# A nanobody against a halobacterial flavin-nucleotide-binding protein

Our starting design was a nanobody that sat across a helix and a strand of its target, a flavin-nucleotide-binding protein from Halobacteria. All structures and binding outcomes here were computed, not measured.

The target: MDRVEFVYTLGMSEAEVETHLERVETGVLSLASDDDAYAIPVAHHYEDGSLYVRLSTDGSSTKLSYLEETETACLTLYDVDVSGDSWSVVVTGPLRQLSDSEREAFDAAAVNESFLELRVFDEDIEAIDLEIYELEIETIAGRKTGA

The starting nanobody: QVQLVESGGGLVQAGGSLRLSCAASGLAEGIITSAWFRRAPGKEREFVAAIASFLGRTYYADSVKGRFTISRDHAKNTVSLQMNSLRPEDTAVYYCAAAADLNLYRLTRTDFYDYWGQGTRVTVSA

Predicted structure:
């Protein structure tokens, strides 16, 4: 096997980043507490410069502790197609739980129904309580393979 | 490679206006953040304004807020700085800068930006 070759990556245009945020329905959300990382798959929703994730919060889970302690979360979207081309979009920022009135507006606009359902490992489905958080965007980096 | 070329600098009387433009050529598709910096004689380069247009967000140094407006024309791949109510202390060489990423905490740092123009001189006379 040959030595590792450098893979050349390119930045993305603003249009490409926005398209991925709008069309890719799942990603990996990374949380942190005192140098310990916790990463979970999530459904996300992007609309008009705002990014939302839906999370289960059962009040007693390790996940709730990380949600309370994380100062900056990271959402990663990525894909690799059958030709070996790949792309990634990485977004960081704090998570903010939506207020009751904001959640009611989401329900009235049927946005909560548009999230892709994900079954998260380590959780009993009968105990799941789903909440919506905004990831308040502070950084974005988009990369894709070149030719 | 990306090249940034500024234009629109010149001499103007205090209270006047100028519009600077920055044209990007080469592989400009990977730019998310565009900015203007300036360097007055004897001073360090300082942040003026930045734009992340697909988020609908613009950022300004306090010294220019309300007087300067940054905008982007995606079709022409240009970034502009409209400078109104100019003062003698606005005299500087103005530089266009661009970065592949968005980072709100590093917008004012010169080391955040990957590409730089050669600058255009603005002189505001009393």
């Amino acid at each position: 096997m040959d030595r590792v070759e450098f893979v050349y990556t390119l930045g993305m245009s603003e249009a490409e980043v926005e398209t991925h945020l709008e069309r890719v329905e799942t990603g990996v959300l990374s949380l942190a507490s005192d140098d310990d990382a916790y990463a979970i798959p999530v459904a996300h929703h992007y609309e008009d410069g705002s990014l939302y994730v839906r999370l289960s919060t059962d009040g007693s889970s390790t996940k709730l502790s990380y949600l309370e302690e994380t100062e900056t979360a990271c959402l990663t979207l990525y894909d690799v197609d059958v030709s070996g081309d790949s792309w990634s979009v990485v977004v960081t920022g704090p998570l903010r739980q939506l207020s009751d009135s904001e959640r009611e507006a989401f329900d009235a606009a049927a946005v909560n129904e548009s999230f892709l359902e994900l079954r998260v490992f380590d959780e009993d489905i009968e105990a799941i309580d789903l909440e919506i958080y905004e990831l308040e965007i502070e950084t974005i980096a988009g990369r894709k393979t070149g030719a | 490679q990306v090249q940034l070329v500024e234009s629109g600098g010149g001499l103007v009387q205090a209270g006047g206006s100028l519009r600077l433009s920055c044209a990007a050529s080469g592989l400009a598709e990977g730019i998310i953040t565009s900015a203007w910096f300036r360097r007055a004689p004897g001073k360090e380069r300082e942040f003026v304004a930045a734009i992340a247009s697909f988020l609908g967000r613009t950022y300004y140094a306090d010294s220019v807020k309300g007087r300067f407006t940054i905008s982007r024309d995606h079709a022409k791949n240009t970034v502009s700085l409209q400078m109104n109510s100019l003062r003698p202390e606005d005299t500087a060489v103005y530089y266009c800068a661009a970065a592949a990423d968005l980072n709100l905490y590093r917008l004012t740092r010169t080391d955040f930006y990957d590409y730089w123009g050669q600058g255009t001189r603005v002189t505001v006379s009393a």

Numbering runs sequentially along each chain, without an antibody scheme. In the binder's CDR3, Leu102 and Leu104 made backbone hydrogen bonds with the target strand at Ile140 and Glu138, while Asp101 formed a salt bridge with target Arg143. In CDR2, Phe54 lay between helix and strand. CDR1 reached target Ser13, and binder Ser53, Arg72 and His74 surrounded target Glu14.

## 1. Gly30Ile + Asn103His

With Gly30Ile + Asn103His, the complex was predicted to be less stable. Binder Gly30 had grazed target Gly11 and Met12, and Asn103 had rested on target Thr139. The variant could not be placed reliably, so its contacts offered no explanation. The start remained the current lead.

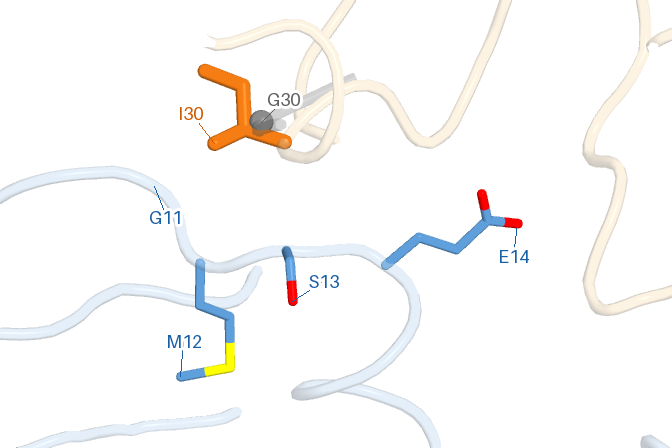
Gly30Ile near target Gly11 to Glu14, with the old residue gray, the new orange and the target blue. The close-ups each come from a single predicted structure, whose polar contacts are dashed; some don't hold up in repeat predictions, and the text doesn't count them.

## 2. Phe54Ile + Tyr105His

The modelled interaction benefited from Phe54Ile + Tyr105His, which became the current lead. Like the phenylalanine, Ile54 touched target Val17 and Ile140, but it also reached Glu18 and made a backbone hydrogen bond to Glu14. His105 kept the hydrogen bond to target Glu138, with less packing. Binder Ile32 joined the interface too, so perhaps the smaller side chain at 54 let the loops settle closer, though neither change was tested alone.

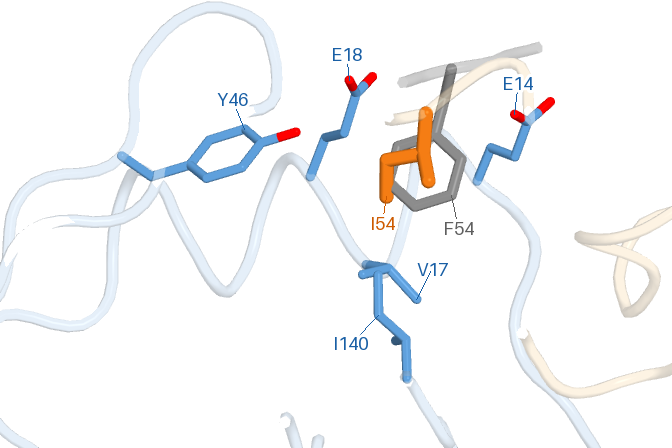
Phe54Ile among target Glu14, Val17, Glu18, Tyr46 and Ile140.

## 3. Ser53Asp + Asp101Asn

For Ser53Asp + Asp101Asn, the computed verdict was a large loss. No dependable pose emerged, but consider the charges: one change put an acid near target Glu14, and the other neutralized the partner of target Arg143. Either could have hurt.

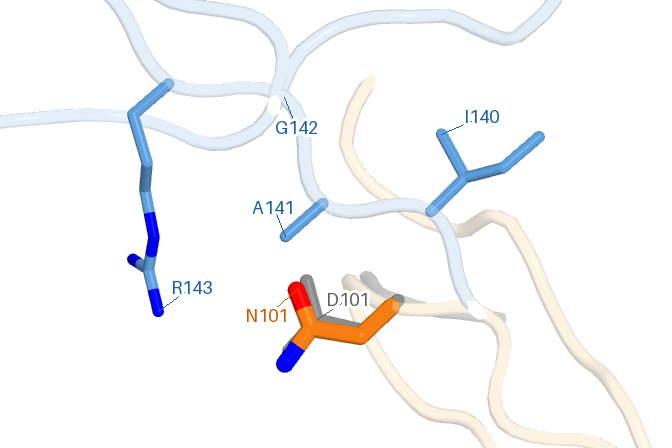
Asp101Asn beside target Ile140 to Arg143.

## 4. Gly30Ile

Computed against the current lead, Gly30Ile alone was about flat for binding and was not kept. Isoleucine packed against target Gly11, which glycine had only brushed. Binder Glu29 gained packing with target Ser13, while binder Ile32 lost it with target Ile140, possibly an even trade.

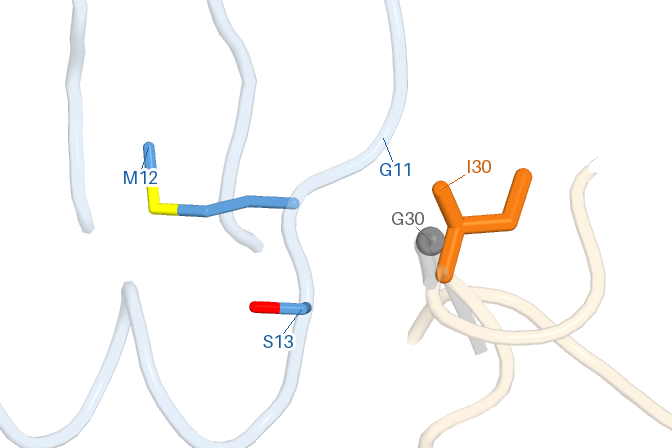
Gly30Ile beside target Gly11, Met12 and Ser13.

## 5. Gly30Ile + Asn103Asp

With Gly30Ile + Asn103Asp, the binder was expected to bind more avidly, and both changes entered the current lead. Ile30 again met target Gly11, and Asp103 rested on target Thr139 as asparagine had. Since Ile30 alone had been neutral, the gain pointed to Asp103, at least in this pairing. The contacts did not show why.

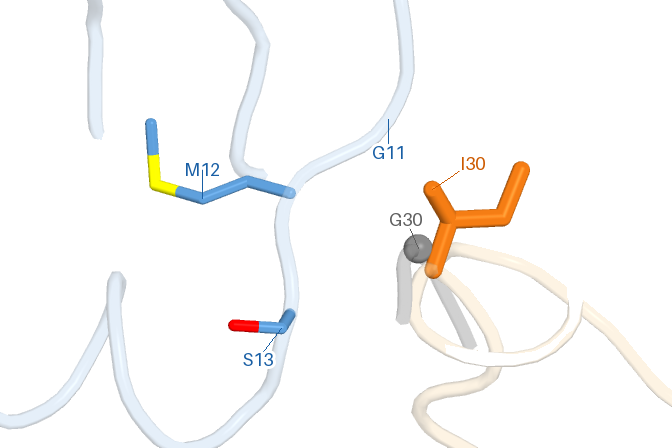
Gly30Ile, here in the Asp103 variant, beside target Gly11, Met12 and Ser13.

## 6. Ala100Leu + Asp101Glu

Predicted binding after Ala100Leu + Asp101Glu was about the same, so the current lead stood. Leu100, like alanine, hardly reached target Arg143. Glu101 preserved both the salt bridge to that arginine and the packing against target Ala141, suggesting that either acid could serve. Binder Ile30 also picked up target Met12.

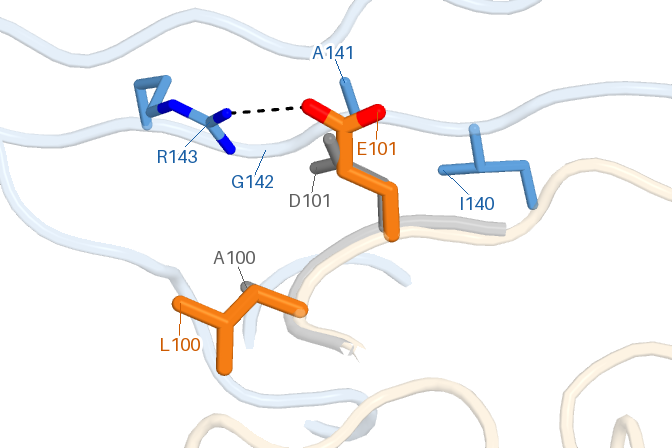
Ala100Leu + Asp101Glu beside target Ile140 to Arg143.

## 7. Ala100Ile

Once the binder acquired Ala100Ile, the complex was predicted to be far more stable, and this became the current lead. Ile100 packed against target Arg143, which alanine had only skimmed. Remember that arginine offers a hydrocarbon stem as well as a charge. Isoleucine branches closer to the backbone than leucine, which may have placed its bulk where it could pack. Binder Ile30 again gained target Met12, but that had also happened in the previous, neutral design.

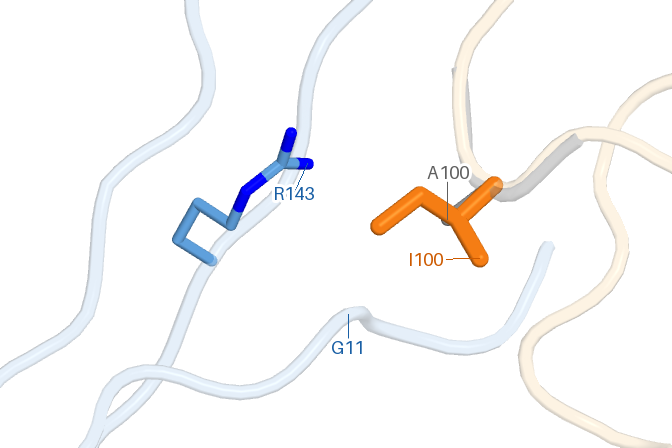
Ala100Ile with target Gly11 and Arg143.

## 8. Ile30Leu + Asp103Ser

The modelled interaction suffered badly with Ile30Leu + Asp103Ser. Ile30 had covered target Gly11 and Met12, and Asp103 had touched target Thr139. Without a trustworthy pose, the altered shape and the lost charge both remained suspects.

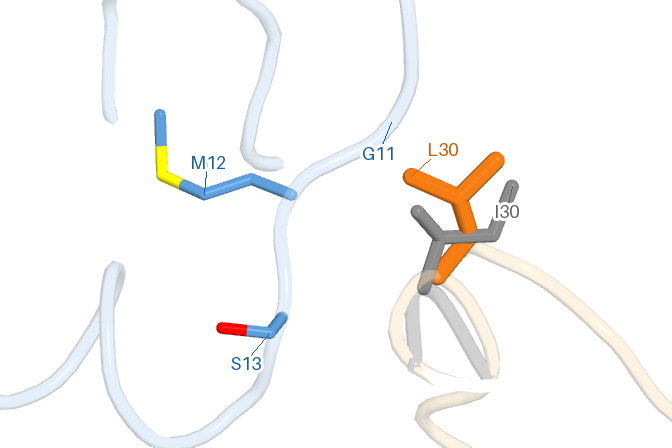
Ile30Leu, laid onto the earlier pose, beside target Gly11, Met12 and Ser13.

## 9. Ile54Leu + Leu104Asp

For Ile54Leu + Leu104Asp, the prediction was a heavy loss. Ile54 had fitted between the target's helix and Ile140, and Leu104 had lain against target Glu138. An aspartate there might repel that glutamate, but the new pose was uncertain, and Leu54 could have contributed.

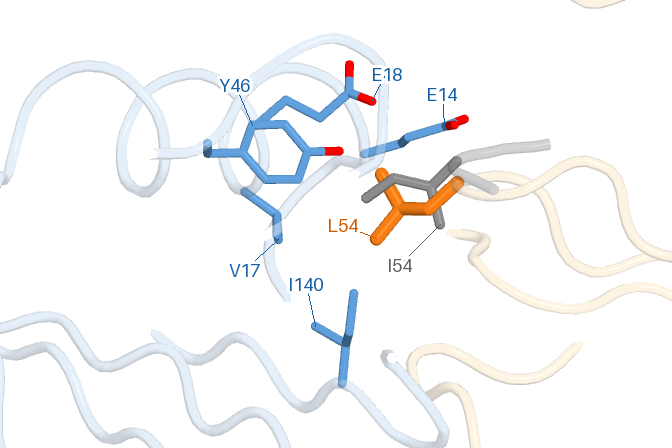
Ile54Leu among target Glu14, Val17, Glu18, Tyr46 and Ile140.

## 10. Glu29Val + Ile100Phe

Against the current lead, Glu29Val + Ile100Phe was computed to be strongly negative for binding. Glu29 had leaned on target Ser13, whereas valine found no lasting contact. Phe100 scarcely met target Arg143, so a larger side chain actually packed less.

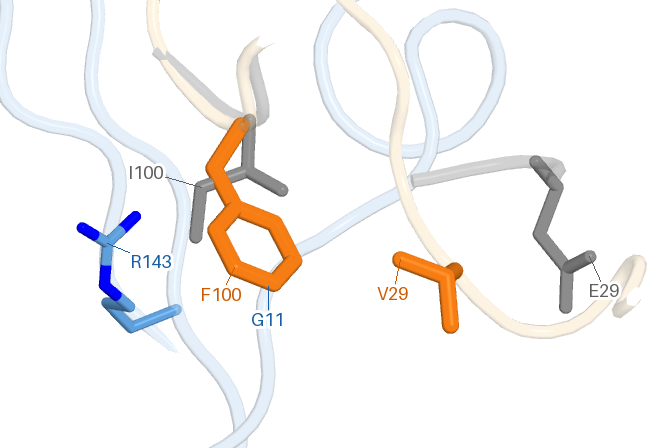
Glu29Val + Ile100Phe with target Gly11 and Arg143, the old binder laid onto the new pose.

## 11. Ile30Tyr + Ile100Tyr

With Ile30Tyr + Ile100Tyr, the binder was expected to bind far less avidly. Tyr30 added target Ser13 to the contacts isoleucine had made, but Tyr100 lost hold of target Arg143, and binder Ser53 lost its hydrogen bond to target Glu14. Again, a ring at 100 seemed a poor fit, though it was never tested alone.

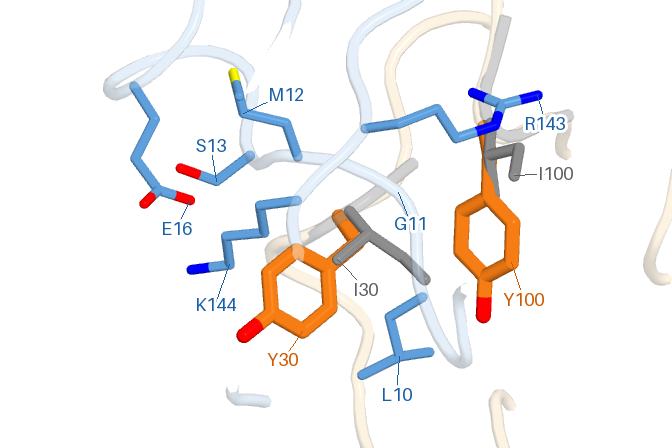
Ile30Tyr + Ile100Tyr near target Leu10 to Ser13, Glu16, Arg143 and Lys144.

## 12. Glu29Leu + Asp101Met

Predicted binding after Glu29Leu + Asp101Met was much weaker. Met101 still touched target Ala141 but could not form the salt bridge with Arg143. Leu29 only brushed target Ser13, where glutamate had packed. Both losses plausibly mattered.

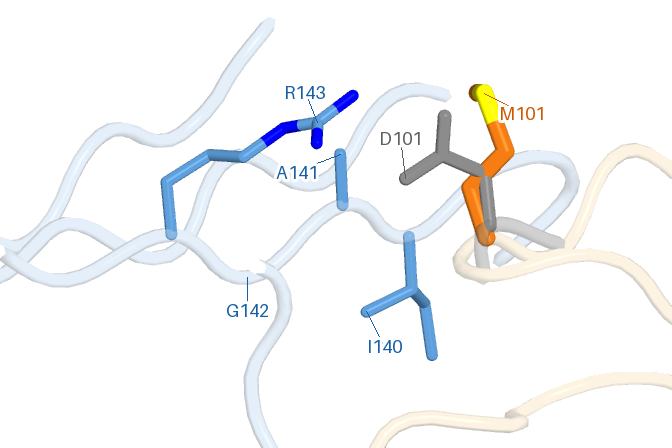
Asp101Met beside target Ile140 to Arg143.

## 13. Ile30Met + Leu102Phe

Given Ile30Met + Leu102Phe, the modelled complex was less stable. Yet Met30 extended its reach to target Leu10, and Phe102 kept the backbone bond to target Ile140 while spreading onto Glu138 and Thr139. Binder Leu55 and Arg57 gained contacts too. The added contacts did not explain the decline.

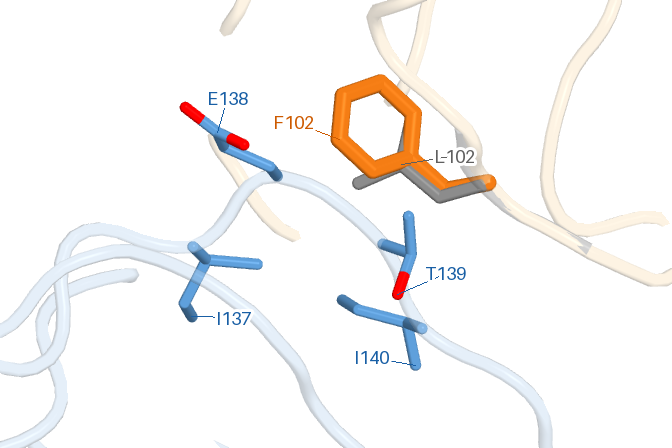
Leu102Phe along target Ile137 to Ile140.

## 14. Leu102Lys

The predicted interaction suffered severely from Leu102Lys. Leucine had both hydrogen-bonded to target Ile140 through its backbone and packed against it. The lysine variant had no reliable placement, possibly because burying a charge against that hydrophobic residue was too costly.

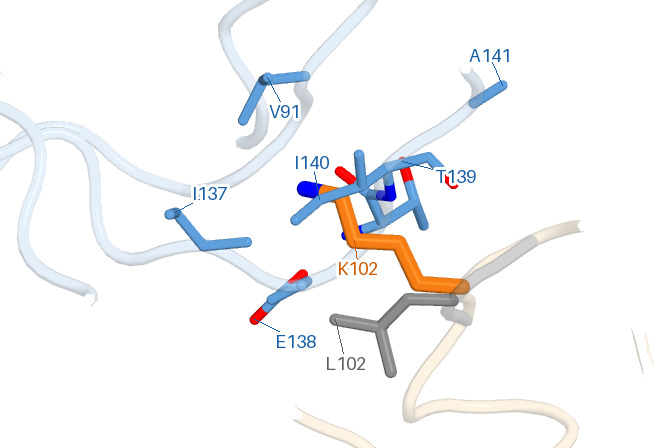
Leu102Lys, laid onto the earlier pose, near target Val91 and Ile137 to Ala141.

## 15. Ser53Asp + Leu104Val

For Ser53Asp + Leu104Val, the computed verdict was a loss. Val104 retained leucine's backbone bond and packing with target Glu138. Asp53, however, replaced a hydrogen bond to target Glu14 with two neighboring negative charges. Repulsion was the likelier cause, consistent with design 3.

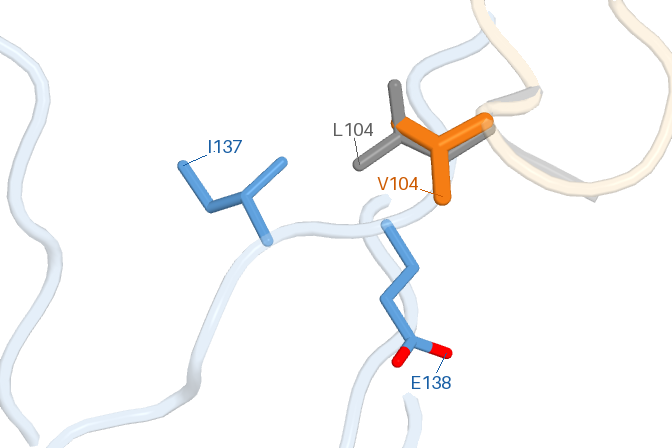
Leu104Val beside target Ile137 and Glu138.

## What this target wants

The best of the series was design 7, carrying Gly30Ile + Phe54Ile + Ala100Ile + Asn103Asp + Tyr105His. Its predicted binding was far better than the start's, with moderate confidence in the modelled interface.

Its sequence: QVQLVESGGGLVQAGGSLRLSCAASGLAEIIITSAWFRRAPGKEREFVAAIASILGRTYYADSVKGRFTISRDHAKNTVSLQMNSLRPEDTAVYYCAAAIDLDLHRLTRTDFYDYWGQGTRVTVSA

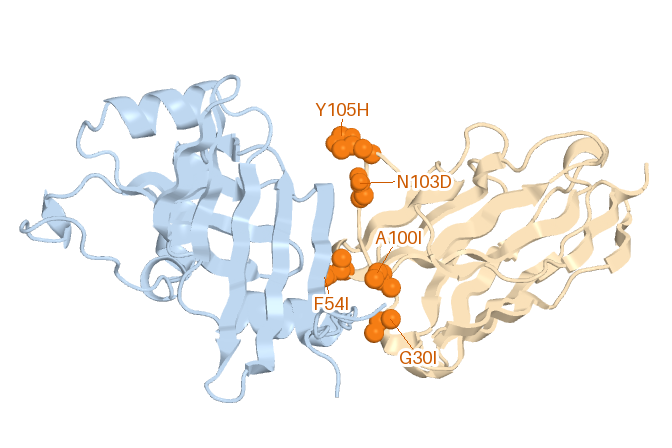
The final complex, with the target pale blue, the binder pale orange and side chains differing from the start as orange spheres.

The predictions favored a CDR3 paired with the target strand through the backbones of Leu102 and Leu104. Beside them, they favored isoleucine at 100 and an acid at 101, both engaging target Arg143, and aspartate at 103 against target Thr139. Binder His105 supplied a hydrogen bond to target Glu138. At the helix, the preferred binder had isoleucine at 54 and a small, neutral hydrogen-bonding serine at 53, while its Glu29 and Ile30 covered the adjoining target loop.

The predictions disfavored lysine at binder position 102. On the less direct evidence of paired changes, they also disfavored aromatic rings at 100, loss of the charge at 101, and acids at 53 or 104 facing the target's glutamates. Matching shape and charge appeared to matter more than adding bulk or contacts.